The starting design was an antibody Fv directed at bacterial S-adenosylmethionine decarboxylase proenzyme, lying across a helical patch and a neighbouring strand of the target. Structures and outcomes here are all model predictions, and experiments might show something different.

Target sequence: MAKKFLGIHVIAELHGCNPEILNNPELITQILLKAAKDAKVTVVDYITKKFEPQGVSAVVVISESHITIHTWPEIEYAALDFYTCGEEDPEKAVREIAKDLGTREMTIFKATRGNINKIKKILKQKRENGEDGKNETRAKQIQVLL

Starting design: VH: QVQLVQSGAEVKKPGSSVKVSCKASGGNIIYLPISWVRQAPGQGLEWMGWILSFLDTTNYAQKFQGRVIITADESSNTAYMELNSLKSEDTAVYYCAKASYLEDENGEFAKNINLDIWGQGTMVTVSS VL: DIVLTQTPLSLPVSLGDQASISCRSSQSLLSIFGNNPLHWYLQKPGQSPKLLIYKASNRFSGVPDRFSGSGSGTDFTLKISRVEAEDLGVYFCSQGGFDMPFTFGAGTKLELK

Predicted starting complex, target first:
């Protein structure tokens, strides 16, 4: 049916996490990959970096978008985001990650991205301004998403 | 450093099962991804599956689906591989090995799992 | 499954020779981050395999610098600049990720002439 948005973005503040897990790049990577598998998204690639004296950043690229995390073991904090294109809400996967990190308190922000009504309005405004002929290829690509 | 020590050689009849143990020291087994690899006499290496107990994750090679069970026990710090419905072609040395990501010179870990620490191997002979 | 084809299957050498072993993958292994997850193992007679090279070109800890790995995508090479007696055995290339099965080449036996 008609889409209202292109994707769902969950952003989480994870507090009171286990600092030994937060400083372990292998476990961080495995936790994100398990969450992707359980969310039934297709993993394309992933990369992880460990910082000195501590802390880990990881990115998992999925066919639909991404999962990222950055950890501060010294303050037991992790910044996590999970963006999906489509109707599957990544919140359950974010809560699974939080559990595996030993998170004691979590704040979740959820946003829809790519508001279709706004996109349609911008495309309509372009046609009314007489720009449709020269920008038609880009407009057709967006119309496929509508 | 992690070390892996396996159980001793076994002789089995066709149709039976074998359970090989792999005891870890220098690390907690539940955080160690453990693979099982076998090698028939004079042959190459064949991956069977792996476990990461901390996340309740197991993966089996398609060839062994339904015949292999890989488990780990935290209290004994030991991983196990059980192979059922044994056939003569299952005669092989069975290895456990620790899978890991290894950091490169730029401090990056990538989509690479390699087997950096191996057990000594367990000979399983299947004969009638 | 990704198939790894090693050549040659047997490589007779004299000590001090240079040796070169090839591994060809049925699909490109090059990741979008520019990594080649192709690894090399040495199995000496009577021993378990040991990791030699990881990510195509990185020597594992304790591996002498006479070993070098190179290649990208589908074609990979292991070179030994000067073969010593301790280098004799079977060399395997491998690939595998968290979400896919490990596969191994058939092996290359490095042996004395």
């Amino acid at each position: 049916m008609a889409k209202k948005f292109l994707g769902i973005h969950v952003i989480a503040e994870l507090h009171g996490c286990n600092p030994e897990i937060l400083n372990n790049p292998e476990l961080i990577t495995q936790i994100l990959l398990k969450a992707a598998k359980d969310a039934k998204v297709t993993v394309v690639d992933y990369i992880t970096k460990k910082f000195e004296p501590q802390g880990v950043s990881a990115v998992v690229v999925i066919s639909e978008s991404h999962i990222t995390i950055h950890t501060w073991p010294e303050i037991e904090y992790a910044a996590l985001d999970f963006y999906t294109c489509g109707e599957e809400d990544p919140e359950k996967a974010v809560r699974e990650i939080a559990k595996d990190l030993g998170t004691r308190e979590m704040t979740i922000f959820k946003a829809t991205r790519g508001n279709i009504n706004k996109i349609k309005k911008i495309l309509k405004q372009k046609r009314e301004n007489g720009e449709d002929g020269k920008n038609e290829t880009r407009a057709k690509q967006i119309q496929v998403l509508l | 450093q992690v070390q892996l020590v396996q159980s001793g050689a076994e002789v089995k009849k066709p149709g039976s099962s074998v359970k090989v143990s792999c005891k870890a020291s220098g690390g907690n087994i539940i955080y160690l991804p453990i693979s099982w690899v076998r090698q028939a006499p004079g042959q190459g290496l064949e991956w069977m599956g792996w476990i990461l107990s901390f996340l309740d994750t197991t993966n089996y090679a398609q060839k062994f689906q339904g015949r292999v069970i890989i488990t780990a026990d935290e209290s004994s710090n030991t991983a196990y591989m059980e192979l059922n419905s044994l056939k003569s072609e299952d005669t092989a040395v069975y290895y456990c090995a620790k899978a890991s990501y290894l950091e490169d010179e730029n401090g990056e870990f990538a989509k690479n799992i390699n087997l950096d620490i191996w057990g000594q191997g367990t000979m399983v002979t299947v004969s009638s | 499954d990704i198939v790894l084809t090693q050549t040659p299957l047997s490589l007779p050498v004299s000590l001090g020779d240079q040796a070169s072993i090839s591994c060809r993958s049925s699909q490109s292994l090059l990741s979008i981050f520019g990594n080649n997850p192709l690894h090399w193992y040495l199995q000496k007679p009577g021993q378990s395999p040991k990791l030699l090279i990881y990510k195509a070109s990185n020597r594992f800890s304790g591996v002498p610098d006479r070993f070098s790995g190179s290649g990208s995508g589908t074609d990979f090479t292991l070179k030994i600049s000067r073969v010593e007696a301790e280098d004799l055995g079977v060399y395997f290339c491998s690939q595998g990720g968290f979400d896919m099965p490990f596969t191994f080449g058939a092996g290359t036996k490095l042996e004395l002439k």

Numbering is sequential along each chain. Binder residues carry a VH or VL label, and the rest belong to the target.

On the helical side, VH Phe54 rested on Ile21, VH Leu55 lay among Gln30, Ile31, Lys34 and Asp100, and VL Phe98 met Gln30 and Leu33. In CDR-H3, VH Tyr101 bridged helix and strand, while VH Phe109 paired its backbone with that of Thr48. CDR-L1 gathered around Asp45.

The VH Phe109Tyr + VH Asn112Gly variant was predicted to bind more strongly than the starting design. The tyrosine kept the packing against Pro25 and Thr48 and the backbone pairing, but left Lys50. VH position 112 only grazed Tyr46 before and after, and VL Phe33 gained a backbone hydrogen bond to Asp45. Glycine may have let the loop settle differently, though the contacts give no clear explanation. This variant became the parent for further substitutions.

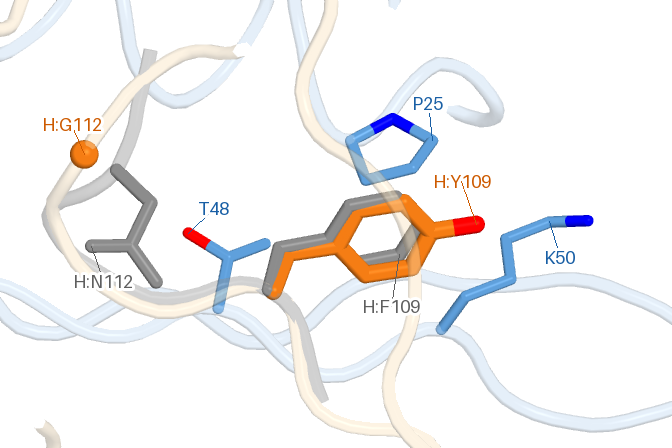
VH Phe109Tyr + VH Asn112Gly, with old side chains in gray, new ones in orange, and target Pro25, Thr48 and Lys50 in blue. These views use one predicted model apiece and draw its polar contacts as dashes; the text counts only contacts that most of the models share.

VH Phe54Met + VH Tyr109Thr + VL Asp99Val was flagged for a predicted loss of affinity. The methionine added contact with Leu27, and the valine reached Leu33 and Val43. The threonine kept the backbone pairing but lost the ring's packing on Pro25 and Thr48, and CDR-L1 lost hydrogen bonds to Asp45. The new hydrophobic contacts apparently could not compensate.

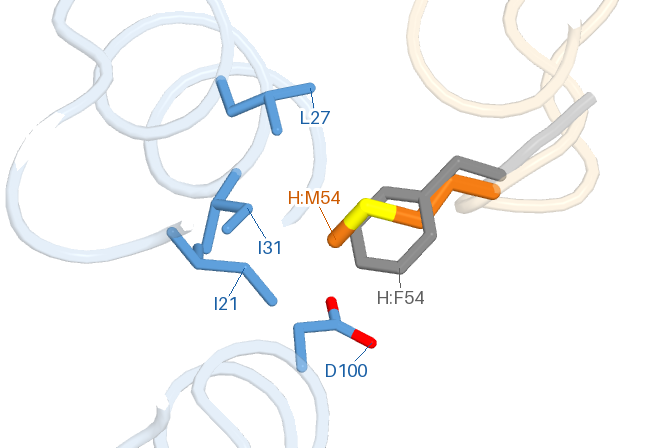
VH Phe54Met beside target Ile21, Leu27, Ile31 and Asp100.

After VH Leu55Gln + VH Tyr101Met + VH Gly107His, the modelled interaction was about as strong as before. The glutamine traded contact with Gln30 for a hydrogen bond to Asp100, and the histidine paired backbones with Lys50. The methionine lost tyrosine's hydrogen bond to Tyr46 but preserved its packing, suggesting that a flexible hydrophobic side chain can fill this space. The parent stayed.

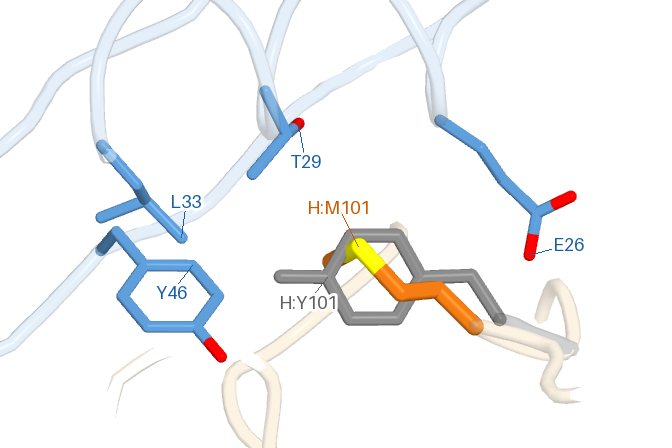
VH Tyr101Met among target Glu26, Thr29, Leu33 and Tyr46.

As I read the prediction, VH Tyr31Phe + VH Tyr101Asp + VH Tyr109Pro was a large loss for binding. The phenylalanine still lay against Leu27, but the aspartate gave up all steady contact with Glu26, Thr29 and Tyr46. A short acid is probably a poor neighbour for Glu26. The proline, which has no backbone NH to donate, lost the pairing with Thr48 along with the Pro25 contact. Either change could have been costly.

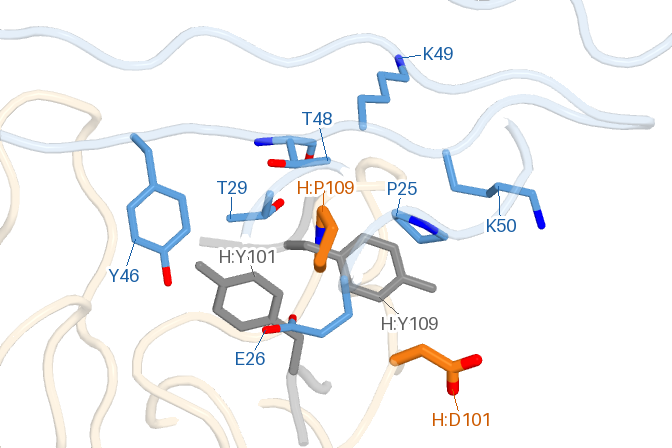
VH Tyr109Pro + VH Tyr101Asp with target Pro25, Glu26, Thr29, Tyr46 and Thr48.

With VH Leu32Gln + VH Tyr101His + VH Tyr109Phe in place, the binder roughly matched the parent in predicted binding. VH position 32 made no lasting target contact in either form. The histidine packed against and hydrogen-bonded to Glu26 and Tyr46, while the phenylalanine held Pro25 and Thr48 and added Thr29. The hydroxyl of VH Tyr109 therefore looked dispensable in this setting. None of these substitutions was kept.

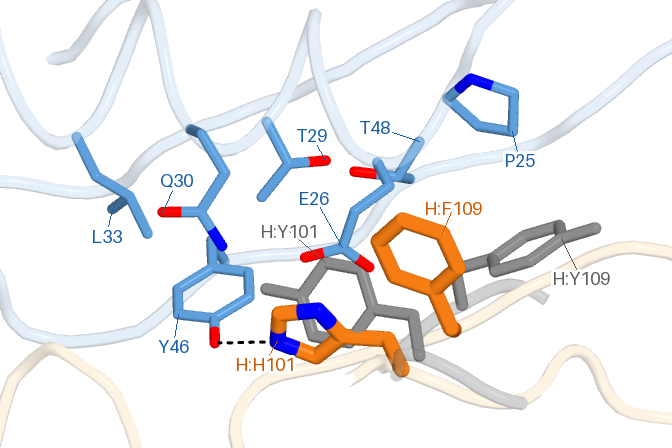
VH Tyr101His + VH Tyr109Phe near target Pro25, Glu26, Thr29, Tyr46 and Thr48.

The VH Glu108Ile + VH Ala110Arg + VL Ser31Thr variant was expected to bind more strongly than the parent. The isoleucine kept contact with Ile47 and added Lys49, and the arginine leaned on Ile47, which alanine had hardly reached. The threonine preserved the hydrogen bond to Asp45. Nearby, VH Gly107 paired backbones with Lys50, and VH Ser100 bonded to Glu26. Fuller coverage of the strand plausibly helped, and all three substitutions were carried forward.

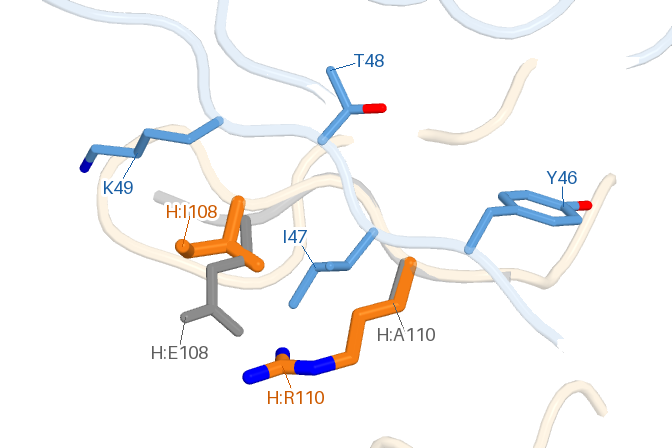
VH Glu108Ile + VH Ala110Arg along target Tyr46, Ile47, Thr48 and Lys49.

VL Ile32Leu + VL Gly97Asp + VL Phe98Arg was flagged for a predicted gain in affinity. The leucine reached Val61 while holding Val44 and Asp45. The aspartate hydrogen-bonded to Tyr46, where glycine had offered no steady contact. The arginine bonded to Gln30 and stretched along Leu33 and Lys34, as suits a long side chain with a polar tip. The unchanged VL Asp99 also formed a salt bridge with Lys37. This polar network may explain the gain, and the variant became the parent.

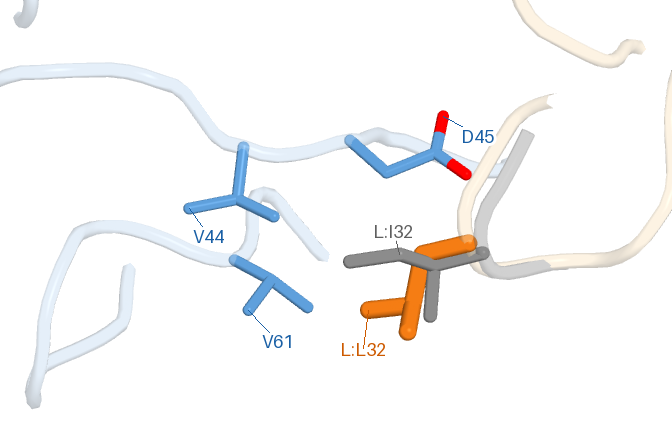
VL Ile32Leu beside target Val44, Asp45 and Val61.

Due to VH Leu52Met + VH Leu55Phe + VH Gly112Glu, the predicted interaction was severely undermined. In the parent, both leucines touched Gln30, and the glycine skimmed Tyr46. The variant could not be placed reliably on the target, so there were no new contacts to interpret. Crowding by larger side chains is only a guess.

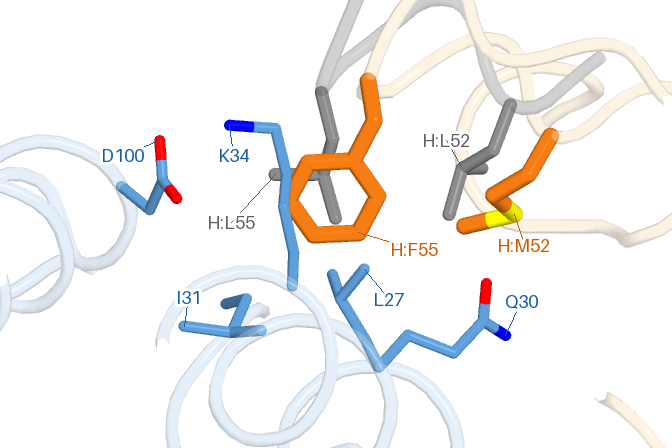
VH Leu55Phe + VH Leu52Met with target Leu27, Gln30, Ile31, Lys34 and Asp100.

To my eye, VH Leu102Arg + VH Tyr109Glu + VL Arg98Leu was a major loss for computed binding. VH position 102 remained peripheral. The glutamate made new hydrogen bonds but brought its negative charge close to Glu26, probably an unfavorable pairing. The leucine lost arginine's hold on Gln30, Leu33 and Lys34, and the Lys37 salt bridge disappeared too.

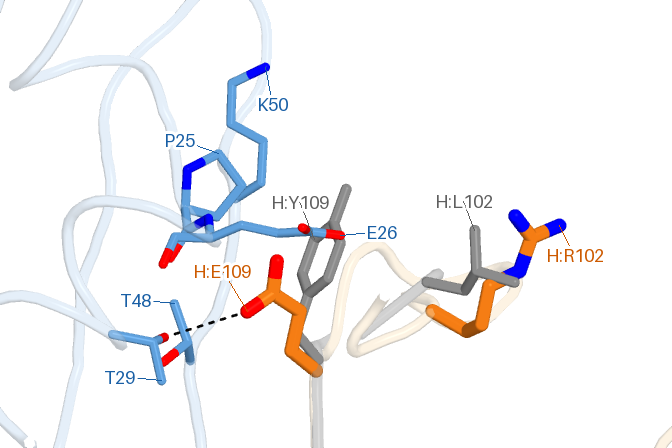
VH Tyr109Glu + VH Leu102Arg near target Pro25, Glu26, Thr29, Thr48 and Lys50.

Carrying VH Phe54Tyr + VH Gly107Phe, the binder was modelled as about level with the parent. The tyrosine retained Ile21 and Leu27 and added a hydrogen bond to the backbone of Asp100. The phenylalanine lay against Lys50 without breaking the backbone pairing. Both sites seemed to have room for more bulk, but the extra contacts brought no clear benefit, and the parent stayed.

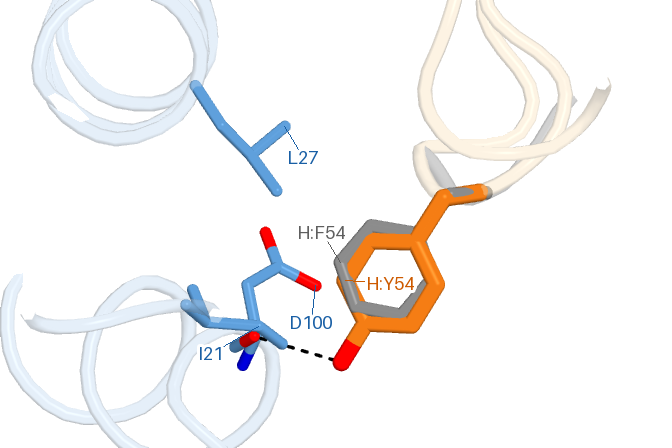
VH Phe54Tyr beside target Ile21, Leu27 and Asp100.

The VH Leu52Ser + VH Tyr101Met variant was predicted to bind on par with the parent. The serine let go of Gln30, suggesting that this leucine contact was not essential. The methionine also left Gln30 but again covered Glu26, Thr29 and Tyr46 and kept the backbone hydrogen bond to Glu26. Neither substitution was adopted.

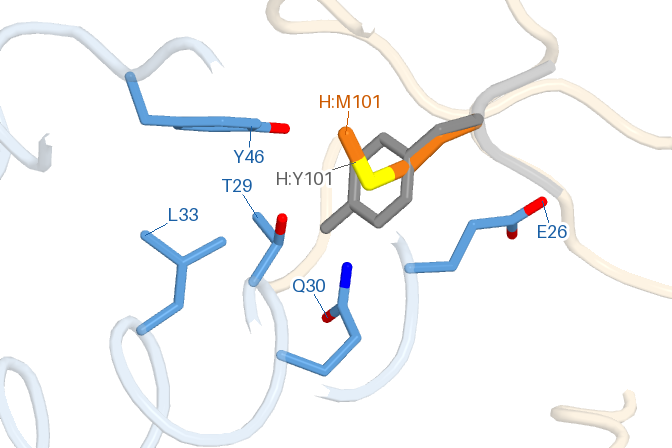
VH Tyr101Met among target Glu26, Thr29, Gln30, Leu33 and Tyr46.

The flag on VH Ile108Glu + VL Arg98Phe was a predicted drop in affinity. Both substitutions restored starting residues. The phenylalanine covered the same helix residues as arginine but could not hydrogen-bond to Gln30. The glutamate still touched Ile47, yet neighbouring VH Gly107 lost its pairing with Lys50. At least one of the two earlier substitutions therefore seemed to matter.

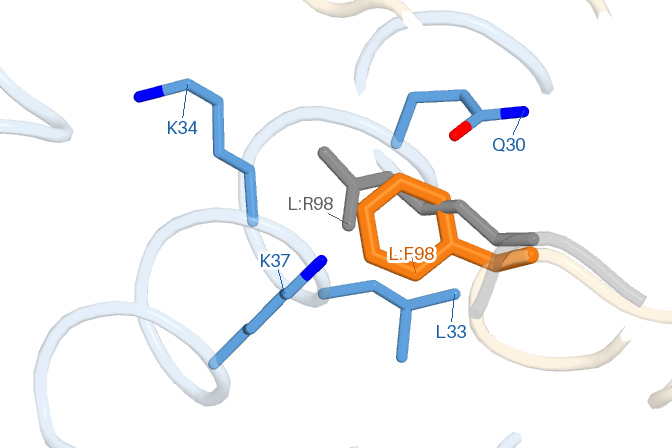
VL Arg98Phe facing target Gln30, Leu33, Lys34 and Lys37.

Owing to VH Ser100Asn + VL Asp97Ser + VL Asp99Gln, the modelled interaction was greatly weakened. The asparagine lost the hydrogen bond to Glu26, the serine lost the one to Tyr46, and the glutamine gave up the Lys37 salt bridge. New hydrogen bonds from VH Tyr101 did not rescue the variant. Polarity alone was apparently insufficient without suitable reach and charge.

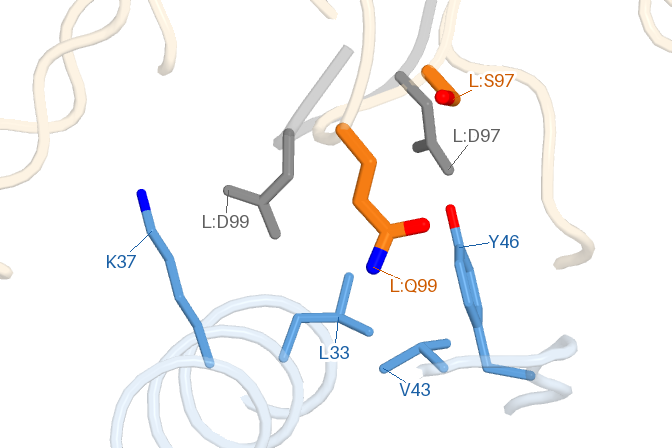
VL Asp99Gln + VL Asp97Ser with target Leu33, Lys37, Val43 and Tyr46.

The way I saw it, VH Tyr101Phe + VH Gly107Ala + VH Tyr109Ser was a large loss for predicted binding. The alanine added contact with Lys50, but the phenylalanine no longer packed against Glu26 or Thr29, and the serine touched Thr48 in place of Pro25 and Glu26. Backbone hydrogen bonds survived at all three positions, pointing to lost side-chain coverage of the helix as a likely cause.

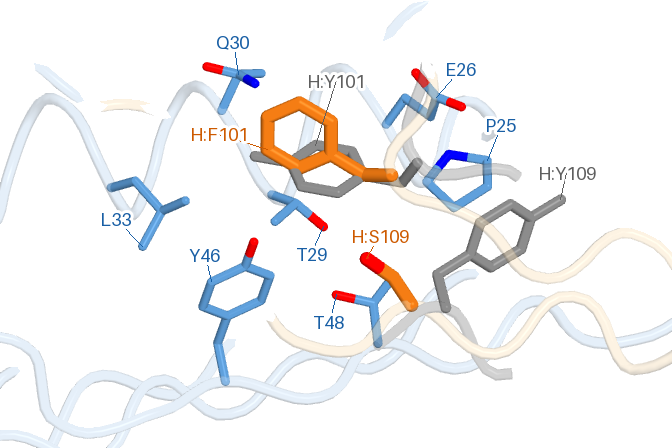
VH Tyr101Phe + VH Tyr109Ser near target Pro25, Glu26, Thr29, Gln30, Tyr46 and Thr48.

With VH Tyr109Phe + VL Asp97Gly in place, the binder was predicted to underperform the parent. The phenylalanine kept tyrosine's contacts and added Thr29 and Thr48. The glycine abandoned Tyr46, and adjacent VL Arg98 lost Gln30. Since phenylalanine had been tolerated earlier, removal of the aspartate is the likelier cause, although it was never tested alone.

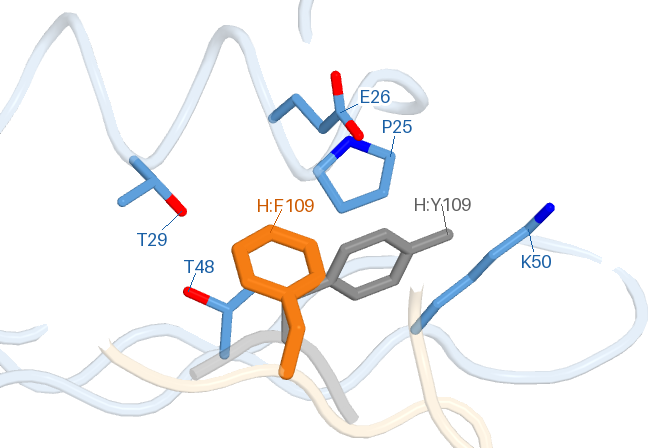
VH Tyr109Phe beside target Pro25, Glu26, Thr29, Thr48 and Lys50.

The best design overall combined VH Glu108Ile + VH Phe109Tyr + VH Ala110Arg + VH Asn112Gly with VL Ser31Thr + VL Ile32Leu + VL Gly97Asp + VL Phe98Arg. Its interface was modelled with confidence, and its predicted binding was far better than that of the starting design.

Final design: VH: QVQLVQSGAEVKKPGSSVKVSCKASGGNIIYLPISWVRQAPGQGLEWMGWILSFLDTTNYAQKFQGRVIITADESSNTAYMELNSLKSEDTAVYYCAKASYLEDENGIYRKGINLDIWGQGTMVTVSS VL: DIVLTQTPLSLPVSLGDQASISCRSSQSLLTLFGNNPLHWYLQKPGQSPKLLIYKASNRFSGVPDRFSGSGSGTDFTLKISRVEAEDLGVYFCSQGDRDMPFTFGAGTKLELK

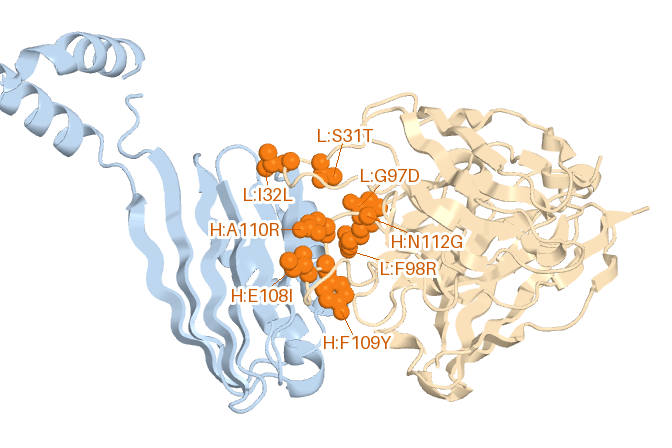
The whole final complex, with the target in pale blue, the binder in pale orange, and side chains that differ from the start as orange spheres.

Substitutions always came in groups, so the preferences of single positions are inferences. Along the target strand, the predictions favor CDR-H3 backbone pairing with Thr48 and Lys50, side chains that cover Ile47 at VH positions 108 and 110, and CDR-L1 hydrogen bonds and hydrophobic packing around Asp45. Near Pro25 and Glu26, they favor an aromatic ring at VH 109, a small hydrogen-bonding residue at VH 100, and tyrosine, methionine or histidine at VH 101 to span the gap to Tyr46. In CDR-L3, they favor VL Asp97 for Tyr46, VL Arg98 for Gln30 and VL Asp99 for Lys37.

The predictions argue against acids near Glu26, small residues or proline at VH 109, stripping the charged residues from CDR-L3, and adding bulk at VH 55 and VH 112 together.